Antibody Fv variants against a helix-turn-helix XRE-family like protein

Target sequence: MNKRKSCVTYLYQDSLARRMKELGVSRSELATMTGLSPCTILTACNGRPVSVRTIAKILEHLQVDPSEEDDYWGIDPV

Starting Fv: VH: EVQLVQSGAEVKKPGASVKVSCKASGFTITDYDMHWVRQRPGQGLEWIGWIDPDDGKTMFDPKFQGKARITVDASISTAYLELSRLRSDDTAVYYCSRLYIGYWGQGTLVTVSS VL: AVVMTQTPLSLPVTLGQPASISCKSSQSLQKSGGSSWLNWFQQRPGQSPKRLIYLASSRASGVPDRFSGSGSGTDFTLKISRVEAEDLGVYYCWQNIQYPITFGQGTKLEIK

Predicted structure:
């Protein structure tokens, strides 16, 4: 059992999809820009759990201002 | 608060190498790309390259490929820029930056003179 | 590489008056009909650059609303509606649509 995880983190699907459309960035381009695997990008875009590092890389490359980051991701207890 | 604190000014002779440090605080250095940018006297900004501190992947402007090396020591939250075979036209202020969101170090003057 | 061209390179101003700076790119900065990946930095004398505008028209946090960015594709403009003394310095446009990242030559905003 993984007792070390007390929370999961994820990107909000609608916020992420809207931002990618606004910038004209496909999932494939996002993988290239961030250096993250296509699998990780798919997981992130489907609103499934991803690491804080994955969230940080995606939001930075999508040029989300630090003051607006809370609109894009959430944290839930496990 | 986010801070990027760079090492002090350096004076070097042509042909030497220099290693500039950039210590990060207020954020986890492995979560974000670190960029290096230089500004030669009286001139504009030139992008050198970046590093992903998590996996060590780097990318450089072609004119710095083979001249510049970017590394990170995550244990002390510090990024480094190393320049080799210095020439007088490498005299510049060198900045580390979280470029996209506009956090910058204070700059490090490297002077190369014979 | 994407060439960024700023005009003018020196812009003498009178305090309280508007200022306008042009930036042109050698190729489109717009991805798939989305926003343009064009940014503006401000560098006050003796200081590090500061984020001003991103995605052509979005102001960074803490930037006064007298600053505005406009344009798309290859032609962009930074406007200051009323220049204040703290606005003096050098302004750079730059693109992050593709590597290498490239900057305009800079526009020095200085008193007439």
């Amino acid at each position: 059992m993984n007792k070390r995880k007390s929370c999961v983190t994820y990107l909000y699907q609608d916020s992420l999809a809207r931002r990618m459309k606004e910038l004209g960035v496909s999932r494939s381009e996002l993988a290239t820009m961030t250096g993250l695997s296509p699998c990780t990008i798919l997981t992130a875009c489907n609103g499934r759990p991803v690491s804080v590092r994955t969230i940080a890389k995606i939001l930075e490359h999508l040029q989300v201002d630090p003051s607006e980051e809370d609109d894009y991701w959430g944290i839930d207890p496990v | 608060e986010v801070q990027l604190v760079q090492s002090g000014a350096e004076v070097k002779k042509p042909g030497a190498s220099v290693k500039v440090s950039c210590k990060a605080s207020g954020f986890t250095i492995t979560d974000y790309d670190m960029h290096w940018v230089r500004q030669r006297p009286g001139q504009g900004l030139e992008w050198i390259g970046w590093i992903d501190p998590d996996d060590g992947k780097t990318m450089f402007d072609p004119k710095f490929q083979g001249k510049a090396r970017i590394t990170v020591d995550a244990s002390i939250s510090t990024a480094y820029l190393e320049l080799s075979r210095l020439r007088s036209d490498d005299t510049a202020v060198y900045y580390c930056s979280r470029l996209y969101i506009g956090y910058w170090g204070q700059g490090t003057l490297v002077t190369v003179s014979s | 590489a994407v060439v960024m061209t700023q005009t003018p390179l020196s812009l003498p101003v009178t305090l309280g008056q508007p200022a306008s700076i042009s930036c042109k790119s050698s190729q489109s900065l717009q991805k798939s009909g989305g926003s343009s990946w064009l940014n503006w930095f401000q560098q006050r004398p003796g200081q590090s650059p500061k984020r001003l505008i991103y995605l052509a028209s979005s102001r960074a946090s803490g930037v006064p609303d007298r600053f505005s960015g406009s344009g798309s594709g290859t032609d962009f403009t930074l406007k200051i509606s009323r220049v204040e003394a703290e606005d003096l310095g050098v302004y750079y446009c730059w693109q992050n649509i593709q590597y290498p990242i490239t900057f305009g030559q800079g526009t020095k905003l200085e008193i007439k």

The site on this helix-turn-helix protein ran from E22 to M33 and from R53 to P66, mixing charged side chains with nonpolar ones such as L23. Below, H: and L: mark the binder's heavy and light chains, and unprefixed residues belong to the target. Numbering is sequential along each chain. Every structure and binding outcome here was computed rather than measured. Each variant was built on, and compared with, the best design so far, called the incumbent.

1. H:D31Y/H:Y32H changed two CDR-H1 residues, the first lying against R53 and the second against A56 and E60. The pair was predicted to improve binding and became the incumbent. H:Y31 reached V52 as well as R53, and H:H32 hydrogen-bonded to E60. Either the broader packing or the new bond could have helped.

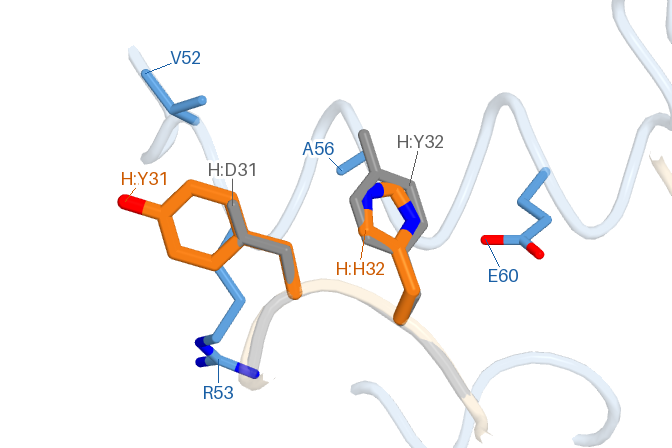
H:D31Y/H:Y32H beside V52, R53, A56 and E60, with old side chains gray, new ones orange and target residues blue. These views use one predicted model apiece and draw its polar contacts as dashes; the text counts only contacts that most of the models share.

2. H:R98D/L:S35I replaced the salt-bridge partner of E60 and a serine bonded to the E22 backbone. The calculation strongly disfavored this variant. H:D98 put a negative charge beside E60, while L:I35 rested on E22 and L23 without the hydrogen bonds. Charge repulsion and the lost bonds probably both mattered.

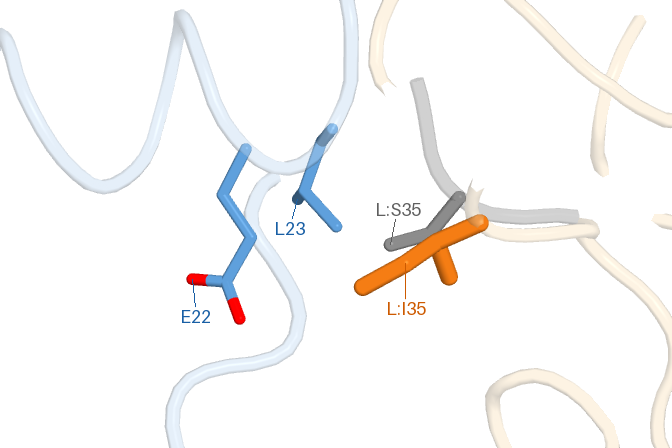
L:S35I next to E22 and L23.

3. In CDR-H3, H:Y100F/H:I101F altered a tyrosine touching E60 and H61 and an isoleucine touching P66. The change was predicted to be neutral and was not kept. H:F101 spread across E60 and Q63 through P66, but H:F100 only grazed Q63, so gains and losses may have cancelled.

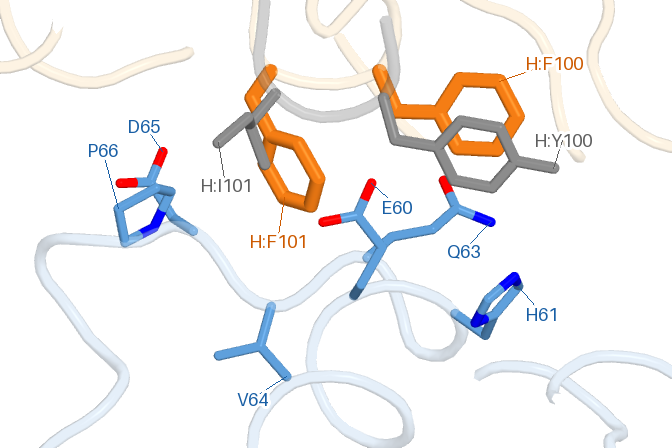
H:Y100F/H:I101F with E60, H61 and Q63 through P66.

4. H:H32F/H:Y100E exchanged the histidine bonded to E60 and the tyrosine against E60 and H61. The predicted effect was strongly negative. H:F32 contacted A56 and E60 without a hydrogen bond, and H:E100 hardly reached the target. Trading a ring for a carboxylate near acidic E60 was a plausible cause.

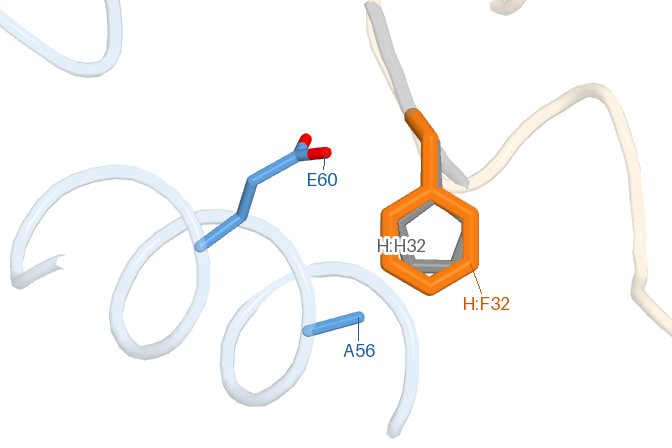
H:H32F alongside A56 and E60.

5. L:L55T/L:S61T modified CDR-L2, where the leucine met L23 and Q63 and the serine brushed D65. It was predicted to impair binding. L:T61 touched D65 and bonded to E68, but L:T55 lost Q63. Elsewhere, the L:K31 salt bridge to E29 and the H:D33 bond to H61 disappeared. The losses apparently outweighed the gains.

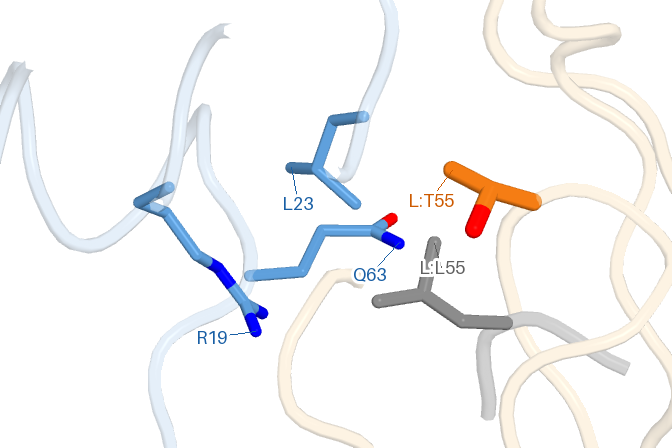
L:L55T among R19, L23 and Q63.

6. H:I101S/L:N96D replaced the isoleucine on P66 and the CDR-L3 asparagine hydrogen-bonded to Q63. This variant was predicted to be highly deleterious. The complex could not be placed reliably, leaving no contacts to explain the result, although an added acid might suit this acid-rich region poorly.

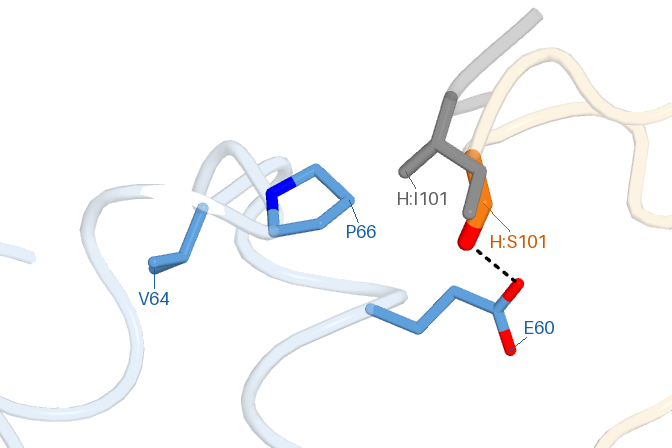
H:I101S with E60, V64 and P66.

7. H:Y31L/H:Y103F changed one tyrosine lying on V52 and R53 and another, in CDR-H3, just within reach of P66. The calculation disfavored the pair. H:L31 kept both neighbors, whereas H:F103 had no lasting contact. Leucine may have covered R53 less well than a flat ring, but the contacts gave no clear answer.

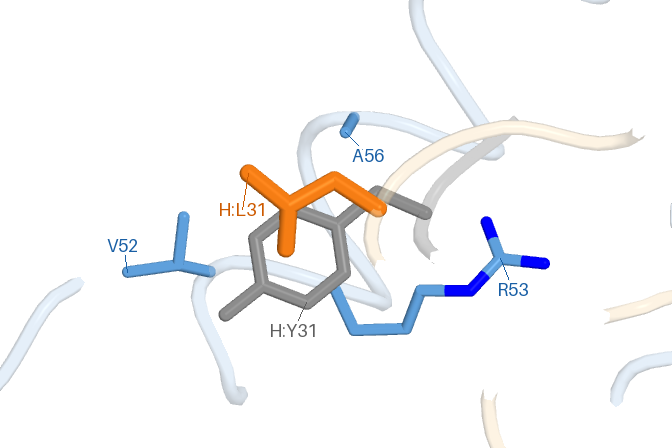
H:Y31L near V52, R53 and A56.

8. L:L55I/L:N96R involved the leucine against L23 and Q63 and the asparagine bonded to Q63. Predicted binding was essentially unchanged, and the incumbent stayed. L:R96 hydrogen-bonded to H61 and Q63, but L:I55 kept only L23, and L:K31 let go of G24 and E29. These shifts may have offset each other.

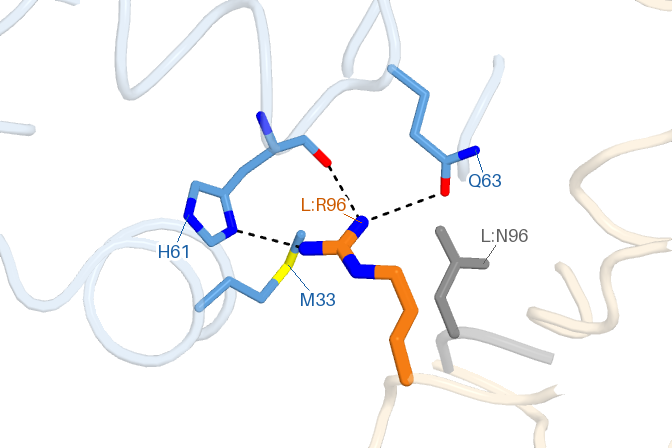
L:N96R with M33, H61 and Q63.

9. L:S32Y/L:Y54E replaced a CDR-L1 serine on G24 and a framework tyrosine that skimmed R19, Q63, D65 and E68. The variant was predicted to impair binding severely. L:Y32 touched G24 and E29, while L:E54 retained only slight contact with Q63. A new negative charge near D65 and E68 may have been responsible.

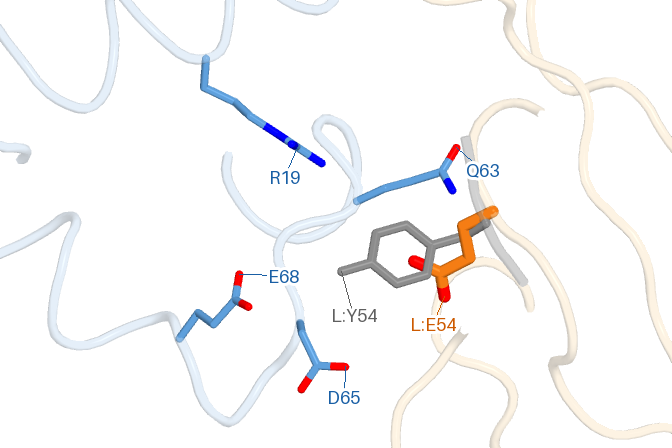
L:Y54E amid R19, Q63, D65 and E68.

10. In CDR-L1, L:W37I/L:N39Q changed a tryptophan spanning L23, V25, M33 and Q63 and an asparagine at the edge of Q63. The predicted effect was large and negative. L:Q39 gained a hydrogen bond to Q63, but L:I37 left the nonpolar patch and L:L55 lost Q63. Reduced hydrophobic packing was a likely contributor.

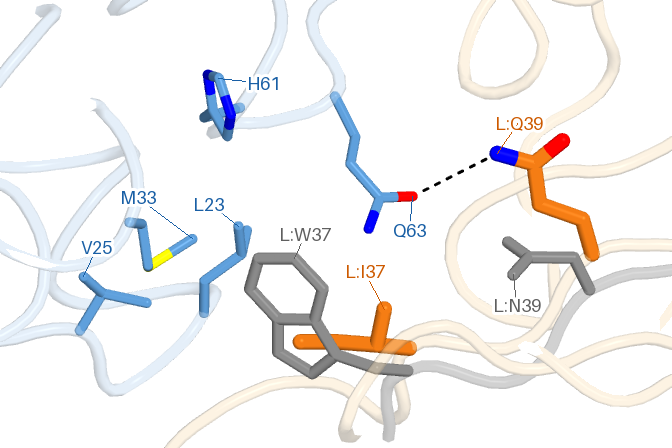
L:W37I/L:N39Q with L23, V25, M33, H61 and Q63.

11. H:D33W/L:I97Y exchanged a CDR-H1 aspartate bonded to H61 and a CDR-L3 isoleucine with no stable target contact. The pair was predicted to be beneficial and was carried forward. H:W33 lay against T34 and H61, H:D54 added a salt bridge to K57, and H:Y100 reached Q63. Since L:Y97 also lacked stable contact, the tryptophan's broad surface offered the simpler explanation, though neither replacement was tested alone.

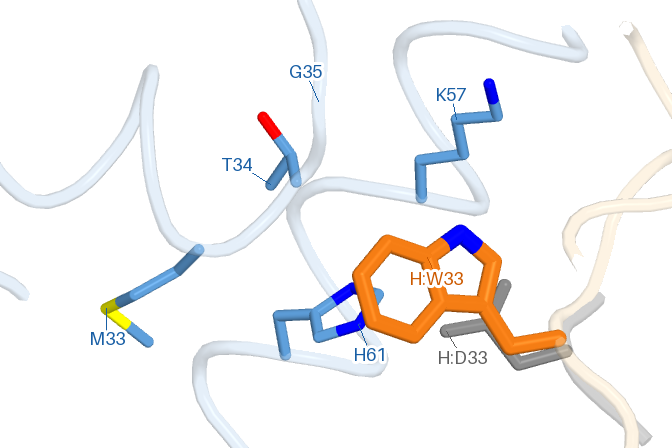
H:D33W beside M33, T34, G35, K57 and H61.

12. H:I101L/L:N39Y altered the isoleucine, now touching E60 and P66, and the asparagine bordering Q63. This combination was heavily disfavored by the calculation. H:L101 traded P66 for Q63, L:Y39 gained nothing, L:W37 lost L23 and H:Y100 lost Q63. The bulky tyrosine may have displaced neighboring loops.

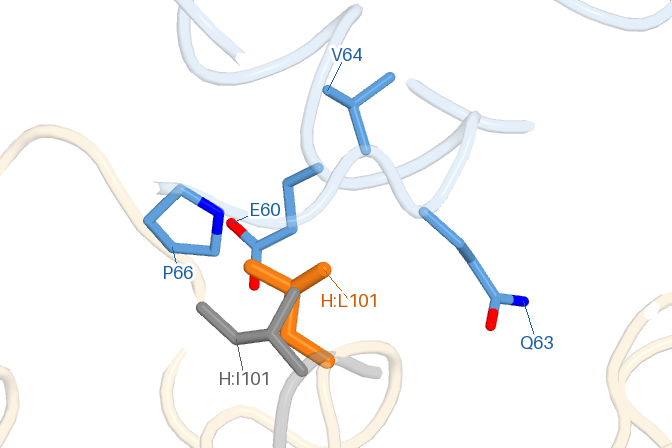
H:I101L near E60, Q63, V64 and P66.

13. H:D54W/L:K31H replaced a CDR-H2 aspartate paired with R53 and K57 and a CDR-L1 lysine that touched G24 and paired with E29. The predicted effect was negligible, so the incumbent remained. H:W54 rested on R53, and L:H31 kept G24 and hydrogen-bonded to E29, perhaps compensating for the lost salt bridges.

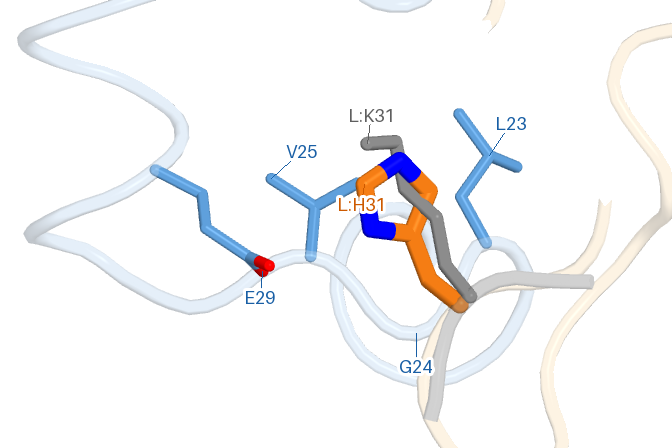
L:K31H with L23, G24, V25 and E29.

14. H:Y31K/L:G34S changed the tyrosine, here against R53 and A56, and a CDR-L1 glycine loosely adjoining K21 through G24. It was predicted to be strongly deleterious. H:K31 contacted V52, R53 and A56, and L:S34 made a backbone bond with E22, so the contacts alone did not explain the drop. Repulsion from R53 or lost glycine flexibility might have contributed.

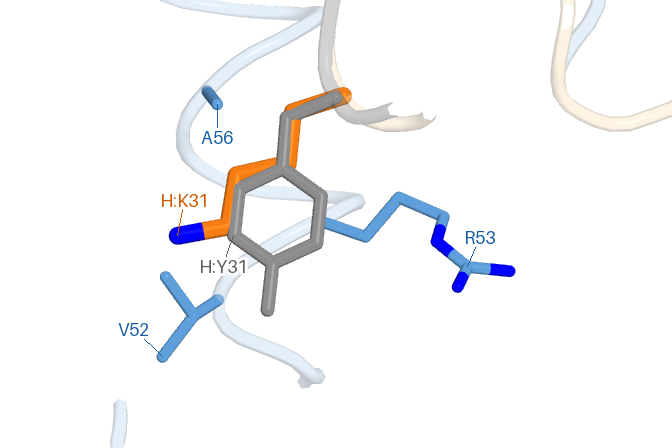
H:Y31K alongside V52, R53 and A56.

15. H:H32Y/L:W37F exchanged the histidine bonded to E60 and the tryptophan that covered L23, V25, M33 and Q63 and bonded to the L23 backbone. The calculation favored this variant, which became the incumbent. The restored H:Y32 lay on A56 and E60, while L:F37 touched only L23. The contacts did not account for the gain, though the smaller ring may have fitted more easily.

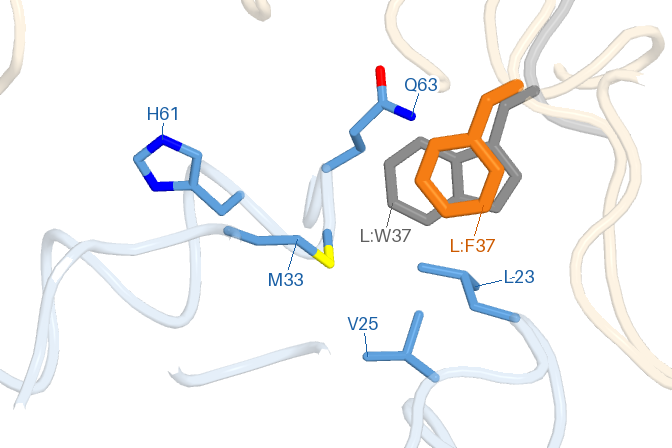
L:W37F among L23, V25, M33, H61 and Q63.

16. H:T30S/L:N39S trimmed two residues in marginal contact with R53 and Q63, respectively. The pair was predicted to be neutral and was not adopted. Both serines remained peripheral, which probably explained the tolerance, although L:N96 lost its bond to Q63.

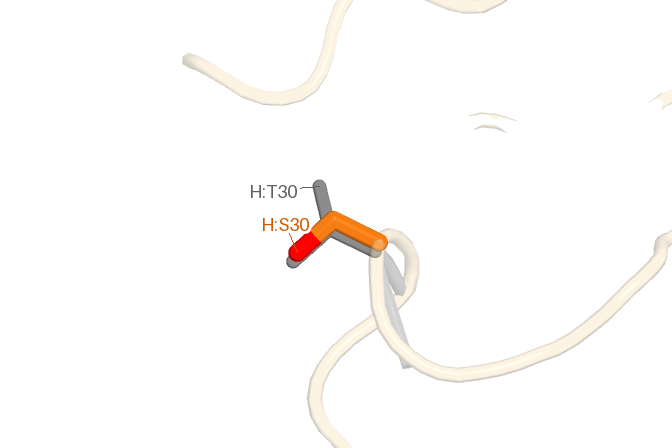
H:T30S, with no target residue near enough to be drawn.

17. H:I101S/L:S35A replaced the isoleucine on P66 and the serine bonded to the backbones of E22 and L23. The calculation showed no clear preference, and the incumbent stood. H:S101 hydrogen-bonded to E60 and L:A35 preserved both backbone-to-backbone bonds, though L:R51 lost its salt bridge to D65. Tolerance of H:S101 here pointed to L:N96D as the likelier problem in variant 6.

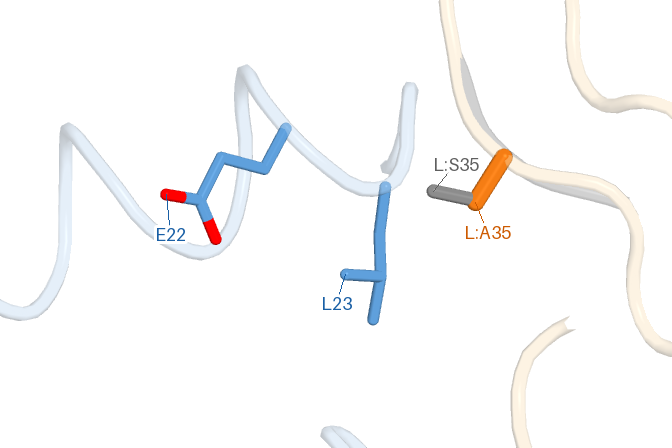
L:S35A next to E22 and L23.

18. H:Y32K/H:R98L changed the tyrosine on A56 and E60 and the arginine paired with E60. The predicted effect was negative. H:K32 touched E60 and formed a salt bridge with E69, but H:L98 had no persistent contact. As in variant 2, losing the bridge to E60 was a probable cost.

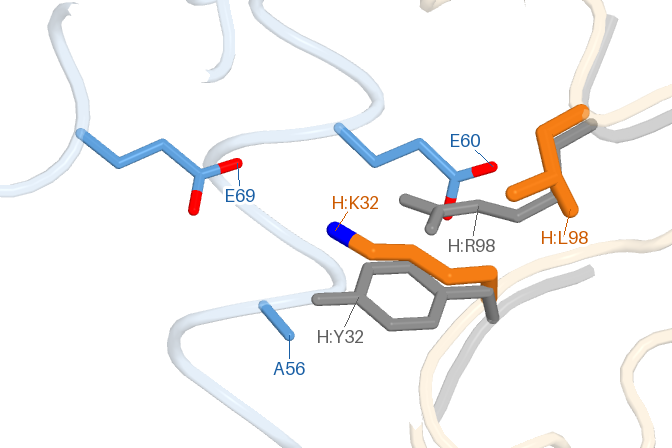
H:Y32K/H:R98L with A56, E60 and E69.

The best design was variant 15, which carried H:D31Y/H:D33W/L:W37F/L:I97Y relative to the start. It was predicted to bind far better than the starting Fv, and its interface was modelled with confidence.

Final Fv: VH: EVQLVQSGAEVKKPGASVKVSCKASGFTITYYWMHWVRQRPGQGLEWIGWIDPDDGKTMFDPKFQGKARITVDASISTAYLELSRLRSDDTAVYYCSRLYIGYWGQGTLVTVSS VL: AVVMTQTPLSLPVTLGQPASISCKSSQSLQKSGGSSFLNWFQQRPGQSPKRLIYLASSRASGVPDRFSGSGSGTDFTLKISRVEAEDLGVYYCWQNYQYPITFGQGTKLEIK

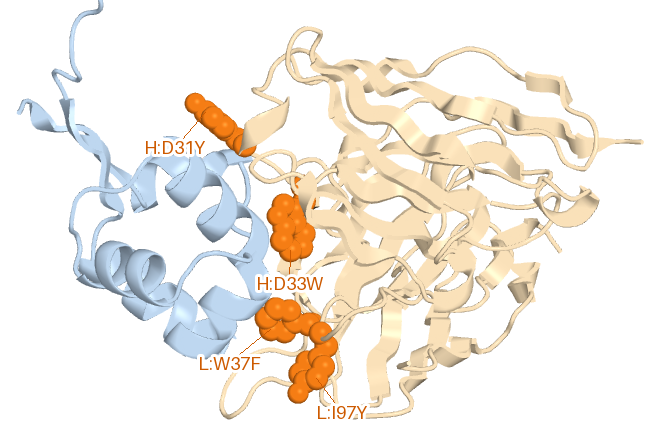
The whole final complex, with the target pale blue, the binder pale orange and side chains that differ from the start as orange spheres.

Because replacements came in pairs, preferences at single positions remain inferences. On the heavy chain, the predictions favored an aromatic CDR-H1: H:Y31 on V52 and R53, H:Y32 on A56 and E60, and H:W33 on T34 and H61. They also favored complementary charges, with H:R98 facing E60 and H:D52 and H:D54 facing the basic R53 and K57 patch, although H:D54 could give way to tryptophan. A ring suited H:Y100 near H61 and Q63, whereas H:I101 on P66 was more permissive.

On the light chain, the predictions favored an aromatic L:F37 and an aliphatic L:L55 against L23, a small residue at L:S35 that preserved backbone bonding, and asparagine or arginine at L:N96 beside Q63. L:K31 and L:R51 supplied salt bridges to E29 and D65, though neither bridge appeared essential. Disfavored designs included those that put acids near E60, Q63 or D65, placed lysine beside R53, removed H:R98, enlarged L:N39, or gave up the ring at H:Y31 or L:F37.